# Mutating a nanobody against an Amphi-Trp domain-containing protein

The target is an Amphi-Trp domain-containing protein from Thermococcaceae.

Target sequence: MLRMGCGKKAREEVTPEVREKVKELLSRAELVERGGKVVVFVDGKKVGKLKFMAPVDELEVESVWRGPFGTKVELSWRGRFAGSLLLREGL

Starting nanobody, numbered sequentially along the chain: QLQLVESGGGLVQAGGSLRLSCTASGSVELMGWFRQGPGKEREFVAYIDVDDGTTYYADSVKGRFTISRDNAKNTLYLQMNSLKSEDTAVYYCAAVPDWFTDDDTVWGKGTRVTVSS

A model of the two together, with the target as the first chain:
């Protein structure tokens, strides 16, 4: 088990299992434009934000980080950073 | 550089209430409360997304604690009701200045809450 210092994030390995879990999560997502951002909802709960609207099935996991507020999943669209998810419970 | 100043800790009887405050010196997008009890690791209590007011609570405090924010004062609150001895801890304010950047979480110094029976 990794010991986390106060305020630090730890990078996690992006395995095929992680990619499939994120794909499944996003398949249930609703994207809503708000205040110049796109808010990501899954099962009625906000789980993330994107800088722009993109098809959920074209979003790819760039990196995964574990930190104090939860697991942050950074997403890309066609090679460009698109935004991130913040998952309190992890994947 | 962002600074967080907590206040409001103290000694309180079980069943009582206490309100914690945390003022941020600059812009933040995510703010929350964590706590560390005697002999325990720091644990999540609650957070609020400053942009839209979305909140999330640890199961152990749901229904008893309320997180809120006064945007004009850049101040985060934690209203703690029905306090139990298990709530005894140092409470830390924490914040993230920008959602999309890879910034480390900023922490306050903490404020002590002691719940006596």
């Amino acid at each position: 088990m990794l010991r986390m210092g106060c305020g630090k994030k730890a990078r996690e390995e992006v395995t095929p299992e992680v990619r499939e879990k994120v794909k499944e999560l996003l398949s249930r997502a609703e994207l809503v434009e708000r205040g110049g951002k796109v808010v990501v909802f899954v099962d009625g709960k906000k789980v993330g934000k994107l800088k722009f609207m993109a098809p959920v099935d074209e979003l790819e996991v760039e990196s995964v980080w574990r930190g104090p507020f939860g697991t942050k999943v950074e997403l890309s669209w066609r090679g460009r950073f698109a935004g991130s998810l913040l998952l309190r419970e992890g994947l | 550089q962002l600074q967080l100043v907590e206040s409001g800790g103290g000694l309180v009887q079980a069943g009582g209430s206490l309100r914690l405050s945390c003022t941020a010196s600059g812009s933040v997008e995510l703010m929350g409360w964590f706590r560390q009890g005697p002999g325990k690791e720091r644990e999540f209590v609650a957070y609020i997304d400053v942009d839209d007011g979305t909140t999330y609570y640890a199961d152990s405090v749901k229904g008893r604690f309320t997180i809120s924010r006064d945007n004009a004062k850049n101040t985060l609150y934690l209203q703690m009701n029905s306090l139990k001895s298990e709530d005894t801890a140092v409470y830390y304010c924490a914040a993230v200045p920008d959602w999309f950047t890879d910034d480390d979480t900023v922490w306050g110094k903490g404020t002590r809450v002691t719940v006596s029976s």

Every structure and binding outcome here is a computed prediction, not a measurement.

## Round 1

The binder's V96 rests against target F69. Would a V96F variant outcompete the starting design?

Result: Yes, it is predicted to, and it becomes the current lead. F96 keeps target F69 and also reaches K72 and L86. The larger ring probably covers nonpolar surface that valine cannot reach.

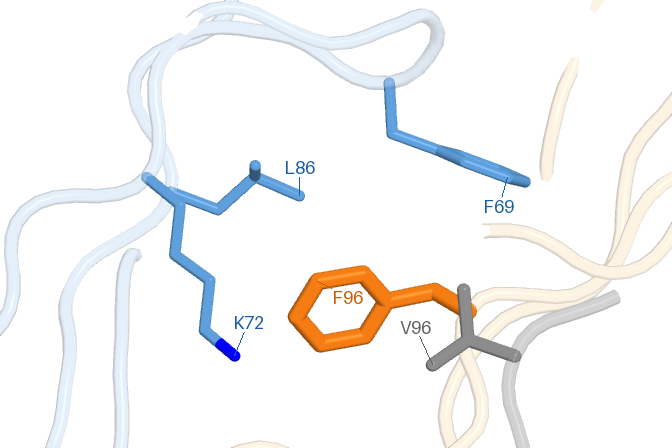
V96F beside target F69, K72 and L86, with the old side chain gray, the new one orange and target residues blue. Only one of the repeated predictions is pictured each time, with dashes for its possible hydrogen bonds; only those that persist from model to model count as bonds in the text.

## Round 2

Binder L30 touches target F69, D98 grazes K72, and W99 lies across K46 to K49, L85 and L86. Do L30V, D98W and W99L make a better binder than the current lead?

Result: No, predicted binding is far poorer. The pose shifts: W98 takes over much of the old tryptophan's site, L99 meets target K37, K49 and L50, and V30 has no lasting contact. Moving the tryptophan may pull the loop out of register.

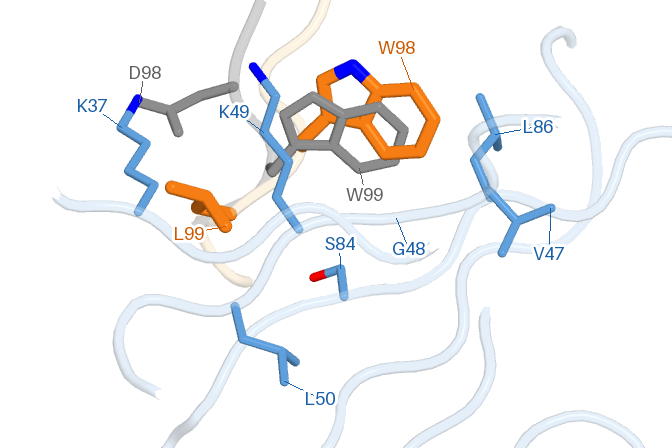
W99L and D98W near target K37, V47 to L50, S84 and L86.

## Round 3

The binder's D49 forms a salt bridge with target K46. Does D49W make the association less stable?

Result: Yes, far less stable in the prediction, which cannot place the binder reliably. The charge pair is gone, and the new ring may compete with binder W99, which already lies against target K46.

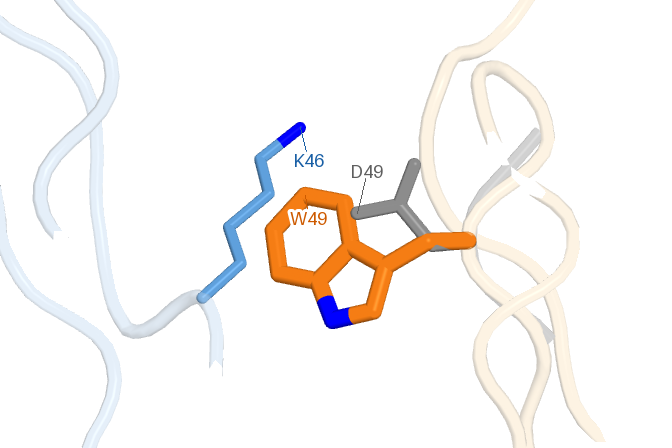
D49W, laid onto the earlier design's pose, beside target K46.

## Round 4

Binder F96 touches target F69, K72 and L86, while T105 meets P68 and F69. Binder F100 nestles among target K37, K49, L50, K51, F81 and G83. Would I regret ordering F96P, F100T and T105V together?

Result: Probably; modelled binding gets much worse. P96 keeps only target F69, T100 merely brushes its neighbours, and V105 preserves the old contacts. Losing both aromatic rings is the likely cost.

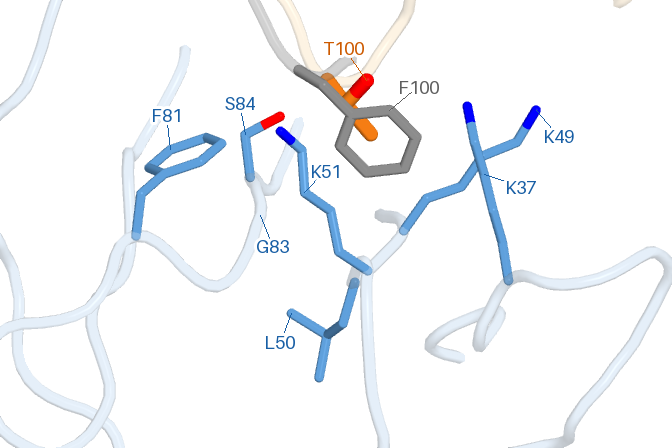
F100T among target K37, K49 to K51, F81, G83 and S84.

## Round 5

Binder F100 fills the site around target F81, D102 makes a backbone hydrogen bond to K9, and D103 skims K9. Would a variant with F100T, D102S and D103N outcompete the current lead?

Result: No, it is expected to lose. T100 touches target K37 and K49 to K51 but misses F81 and G83. S102 hydrogen-bonds to target E74 and N103's backbone to K9, apparently without making up for the missing ring.

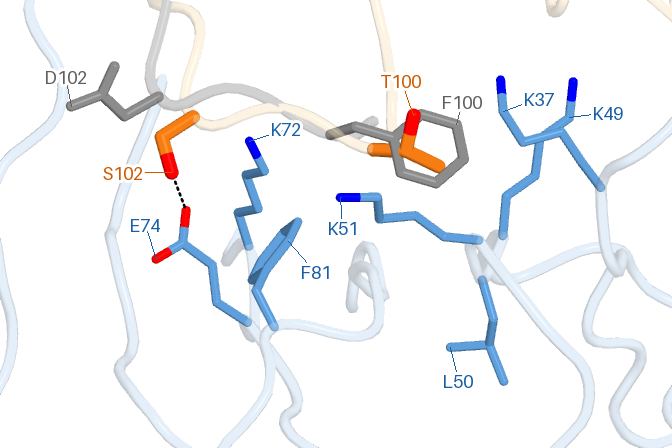
F100T and D102S near target K37, K49 to K51, E74 and F81.

## Round 6

Binder D49 pairs with target K46, W99 covers K46 to K49, L85 and L86, and D103 sits at the edge of K9. Is a version with D49W, W99M and D103N a better binder?

Result: Yes, it is predicted to be, and all three mutations carry forward. W49 lies on target K46, V47, G48 and L86 and hydrogen-bonds to the K46 backbone. M99 contacts target K72 and S84 to L86, while N103 stays peripheral. D49W fared badly alone, so the slimmer methionine plausibly frees room for it.

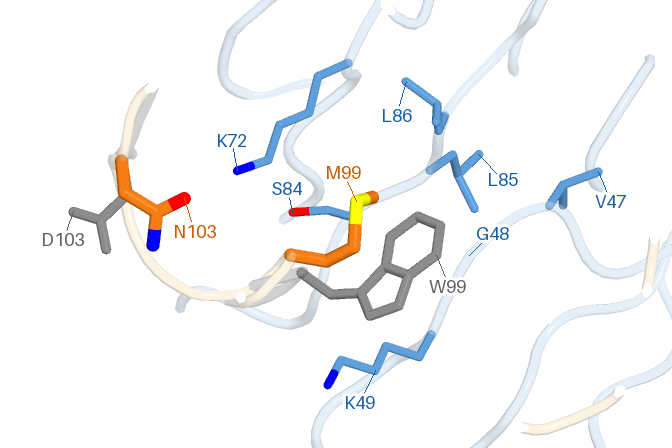
W99M and D103N, with target V47 to K49, K72 and S84 to L86.

## Round 7

Binder E29 forms a salt bridge with target K49, Y47 touches F69 and L86, and T55's backbone hydrogen-bonds to K45. Do E29Y, Y47V and T55E destabilize the complex?

Result: Yes, computed stability falls sharply, and the binder sits differently. Y29 only grazes target K46, V47 keeps just F69, and E55 has no consistent partner. Several small anchors vanish together, which may explain the move.

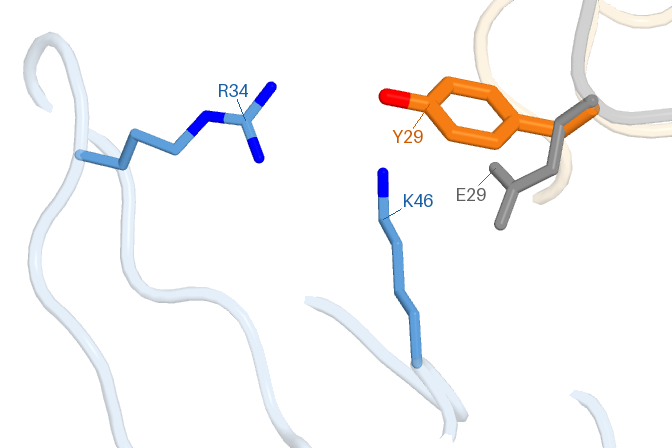
E29Y near target R34 and K46, with the old binder laid onto the new pose.

## Round 8

Binder M99 lies along target K72 and S84 to L86, F100 occupies the F81 site, and T105 touches F69. Would I regret ordering M99W, F100V and T105V?

Result: Probably; predicted binding is far weaker. W99 keeps methionine's partners and V105 adds target G7 and P68, but V100 packs against F81 alone. Binder W49 also loses target V47 and G48, again suggesting that the two tryptophans interfere.

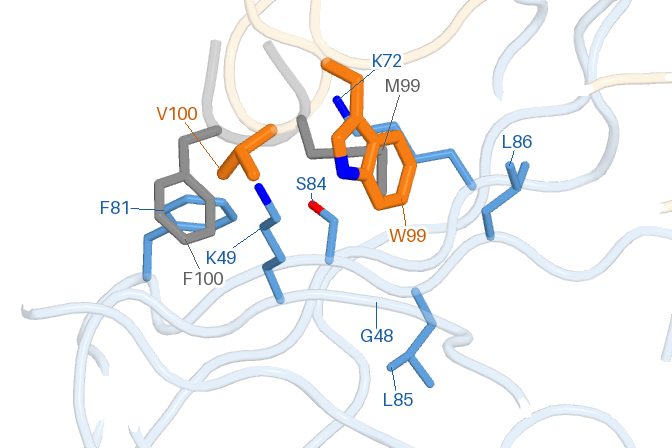
M99W and F100V near target G48, K49, K72, F81 and S84 to L86.

## Round 9

Besides its side-chain packing, binder M99 makes backbone hydrogen bonds to target K72 and S84. Would M99V outcompete the current lead?

Result: No, it is predicted to lose by a wide margin. The pose changes, and V99 touches only target L86. A short, branched side chain probably cannot follow the target strand as flexible methionine does.

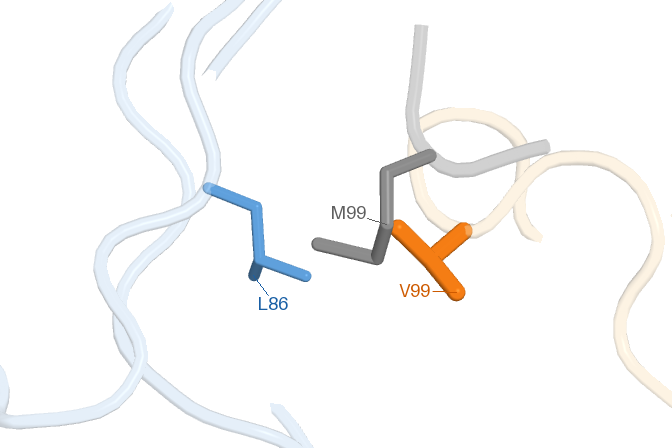
M99V beside target L86, with the old binder laid onto the new pose.

## Round 10

Binder V50 has no regular target contact, T54 touches target K45 and K46, and T101's backbone bonds to K72. Do V50W, T54I and T101K give a better binder?

Result: Yes, modelled binding improves, and this becomes the current lead. I54 packs against target F41 and K46, W50 stays out of contact, and K101 keeps the backbone bond. Binder D51 gains a salt bridge to target K49, and D52 to R34 and K46. These pairs and isoleucine's nonpolar contact may explain the gain, though no mutation is tested alone.

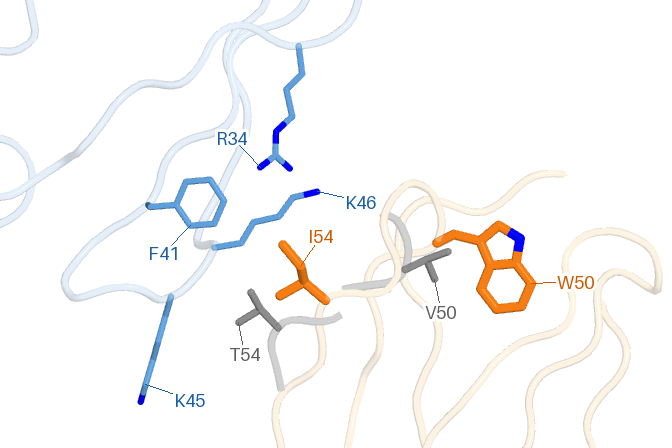
T54I and V50W, with target R34, F41, K45 and K46.

## Round 11

Binder D102 now forms a salt bridge with target K9. Does D102T make the association less stable?

Result: No, predicted stability is about the same, and the lead keeps D102. T102 rests against target K9 and W65, so modest packing may offset the lost charge pair.

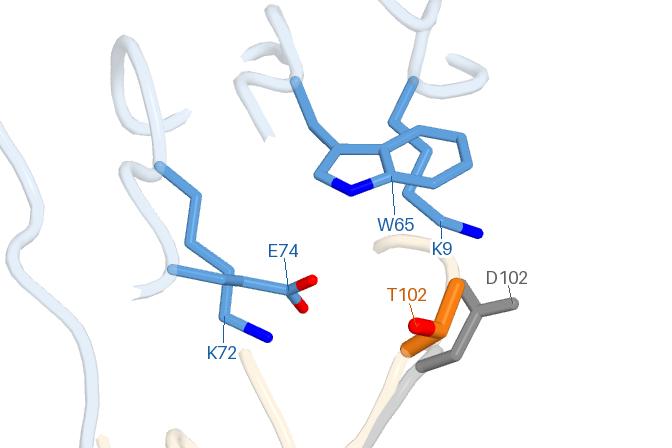
D102T near target K9, W65, K72 and E74.

## Round 12

Binder W49 lies against target K46 and V47. Is W49T something I'd regret ordering?

Result: Probably; computed binding gets much worse. T49 no longer holds the target, and the salt bridges from binder D51 to target K49 and from D52 to R34 disappear. The large ring seems to brace the neighbouring loop in this lead.

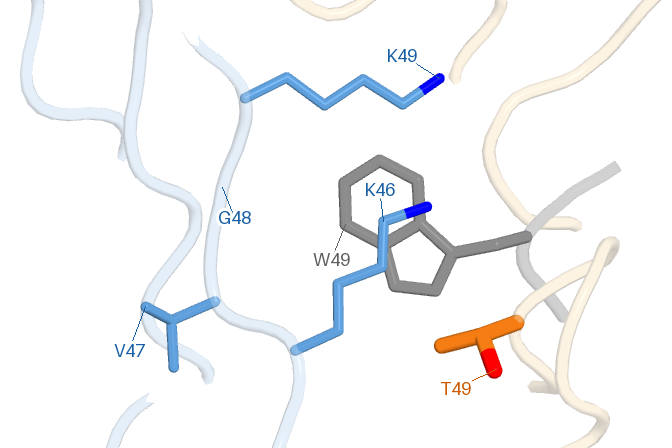
W49T beside target K46 to K49.

## Round 13

Binder W49 touches target K46 and V47, M99 follows S84 to L86, and F100 fills the F81 site. Would a variant with W49F, M99W and F100P outcompete the current lead?

Result: No, it is expected to lose heavily. F49 keeps only target K46, and W99 lies on G48, K49 and S84. P100 makes backbone contacts with target K72 and S84 but gives up phenylalanine's packing, probably a substantial part of the loss.

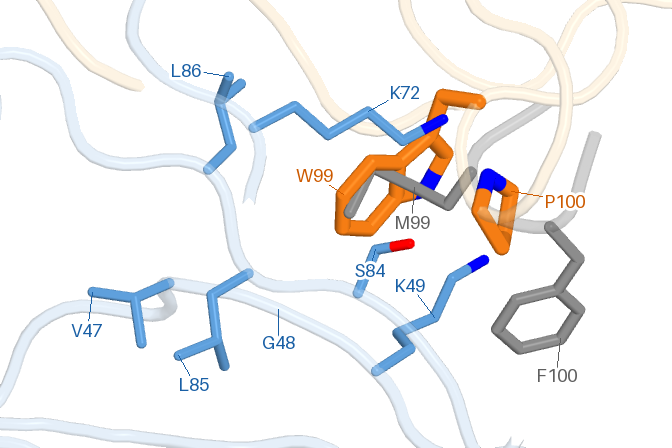
M99W and F100P near target V47 to K49, K72 and S84 to L86.

## Round 14

Binder E29 pairs with target K49, Y47 touches F69 and R88, and M99 holds K72 and S84 to L86. Is a version with E29W, Y47V and M99T a better binder?

Result: No, it is a far poorer one in the prediction. W29 leans on target K49 and K72, V47 retains only F69, and T99 loses its hold. That fits valine's showing at position 99, though the other mutations may contribute.

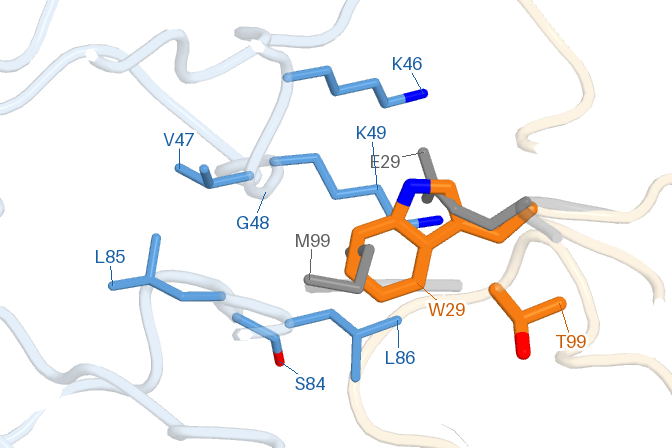
M99T and E29W near target K46 to K49 and S84 to L86, with the old binder laid onto the new pose.

## Round 15

Binder D102 still pairs with target K9. Does D102Q destabilize the complex?

Result: No, modelled stability hardly changes, and the lead stays as it is. Q102 touches target W65 and hydrogen-bonds to E74. As with threonine, other contacts appear to substitute for the salt bridge.

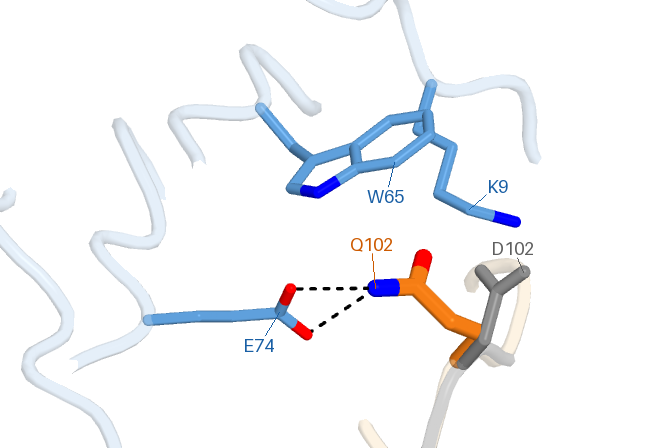
D102Q near target K9, W65 and E74.

## Round 16

Binder F96 touches target F69 and K72, F100 sits in the F81 site, and D104 pairs with K9. Would I regret ordering F96E, F100V and D104K?

Result: Probably; predicted binding gets worse. E96 keeps target F69 and pairs with K9, but V100 makes only glancing contact and K104 nothing lasting. Binder M99 also loses its packing along target S84 to L86. New charge pairs apparently cannot replace so much nonpolar contact.

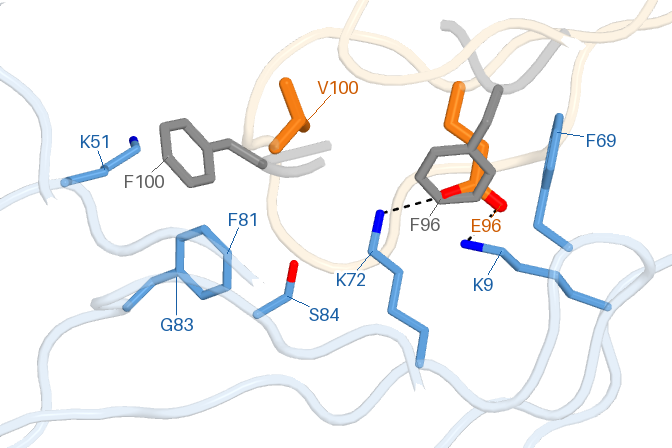
F100V and F96E near target K9, K51, F69, K72 and F81.

## Round 17

Binder I54 touches target F41 and K46, F100 occupies the F81 site, and K101's backbone bonds to K72. Would a variant with I54T, F100V and K101T outcompete the current lead?

Result: No, it is predicted to fall far behind. T54 meets only target K45, V100 only K49 and K51, and T101 drifts out of contact. Both threonines served in earlier leads, so suspicion falls on F100V, though the reversions may also undo the gain from round 10.

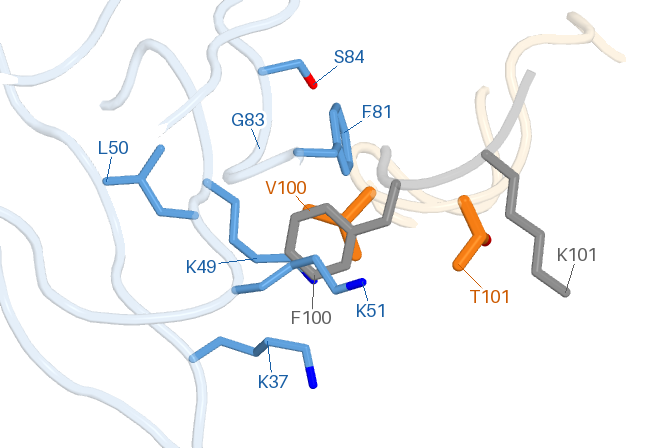
F100V and K101T near target K37, K49 to K51, F81, G83 and S84.

## Round 18

Binder G32 skims target F69, D51 pairs with K46 and K49, and Y56 touches K45 and R88 while hydrogen-bonding to E89. Do G32F, D51Y and Y56W make a better binder?

Result: No, computed binding is far poorer. No dependable pose emerges, so contacts cannot explain the result. Crowding by larger rings and the loss of D51's charge are both possible.

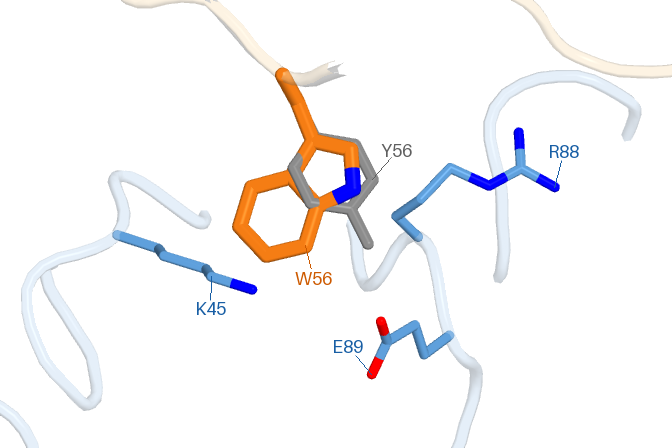
Y56W, laid onto the earlier design's pose, near target K45, R88 and E89.

## Which design comes out best?

The round 10 design does, with predicted binding far better than the start. It carries D49W, V50W, T54I, V96F, W99M, T101K and D103N.

Final sequence: QLQLVESGGGLVQAGGSLRLSCTASGSVELMGWFRQGPGKEREFVAYIWWDDGITYYADSVKGRFTISRDNAKNTLYLQMNSLKSEDTAVYYCAAFPDMFKDNDTVWGKGTRVTVSS

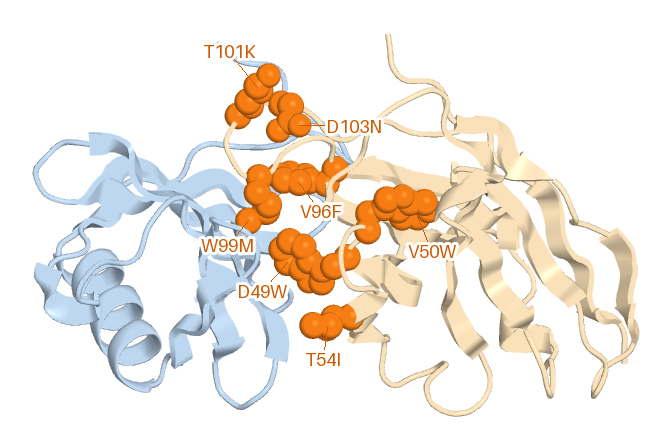
The final complex, with the target pale blue, the binder pale orange and side chains that differ from the start as orange spheres.

## What does this target want from a binder?

The predictions favor large nonpolar side chains at four binder positions: F96 on target F69 and K72, W49 on K46 and V47, M99 along S84 to L86, and F100 between F81 and the nearby lysines. Single mutations support the first three. Every variant lacking F100 loses, but each also carries other mutations.

Around this core, the favored design sets acidic binder residues E29, D51 and D52 against target R34, K46 and K49, and nonpolar I54 against target F41. Binder position 102 is tolerant, accepting aspartate, threonine or glutamine about equally.

The predictions argue against short, branched residues at binder position 99, giving up the rings at 96 or 100, and shrinking W49 once M99 is present. They also disfavor tryptophan at both 49 and 99, where the rings seem to compete for one patch, so those two positions are best chosen together.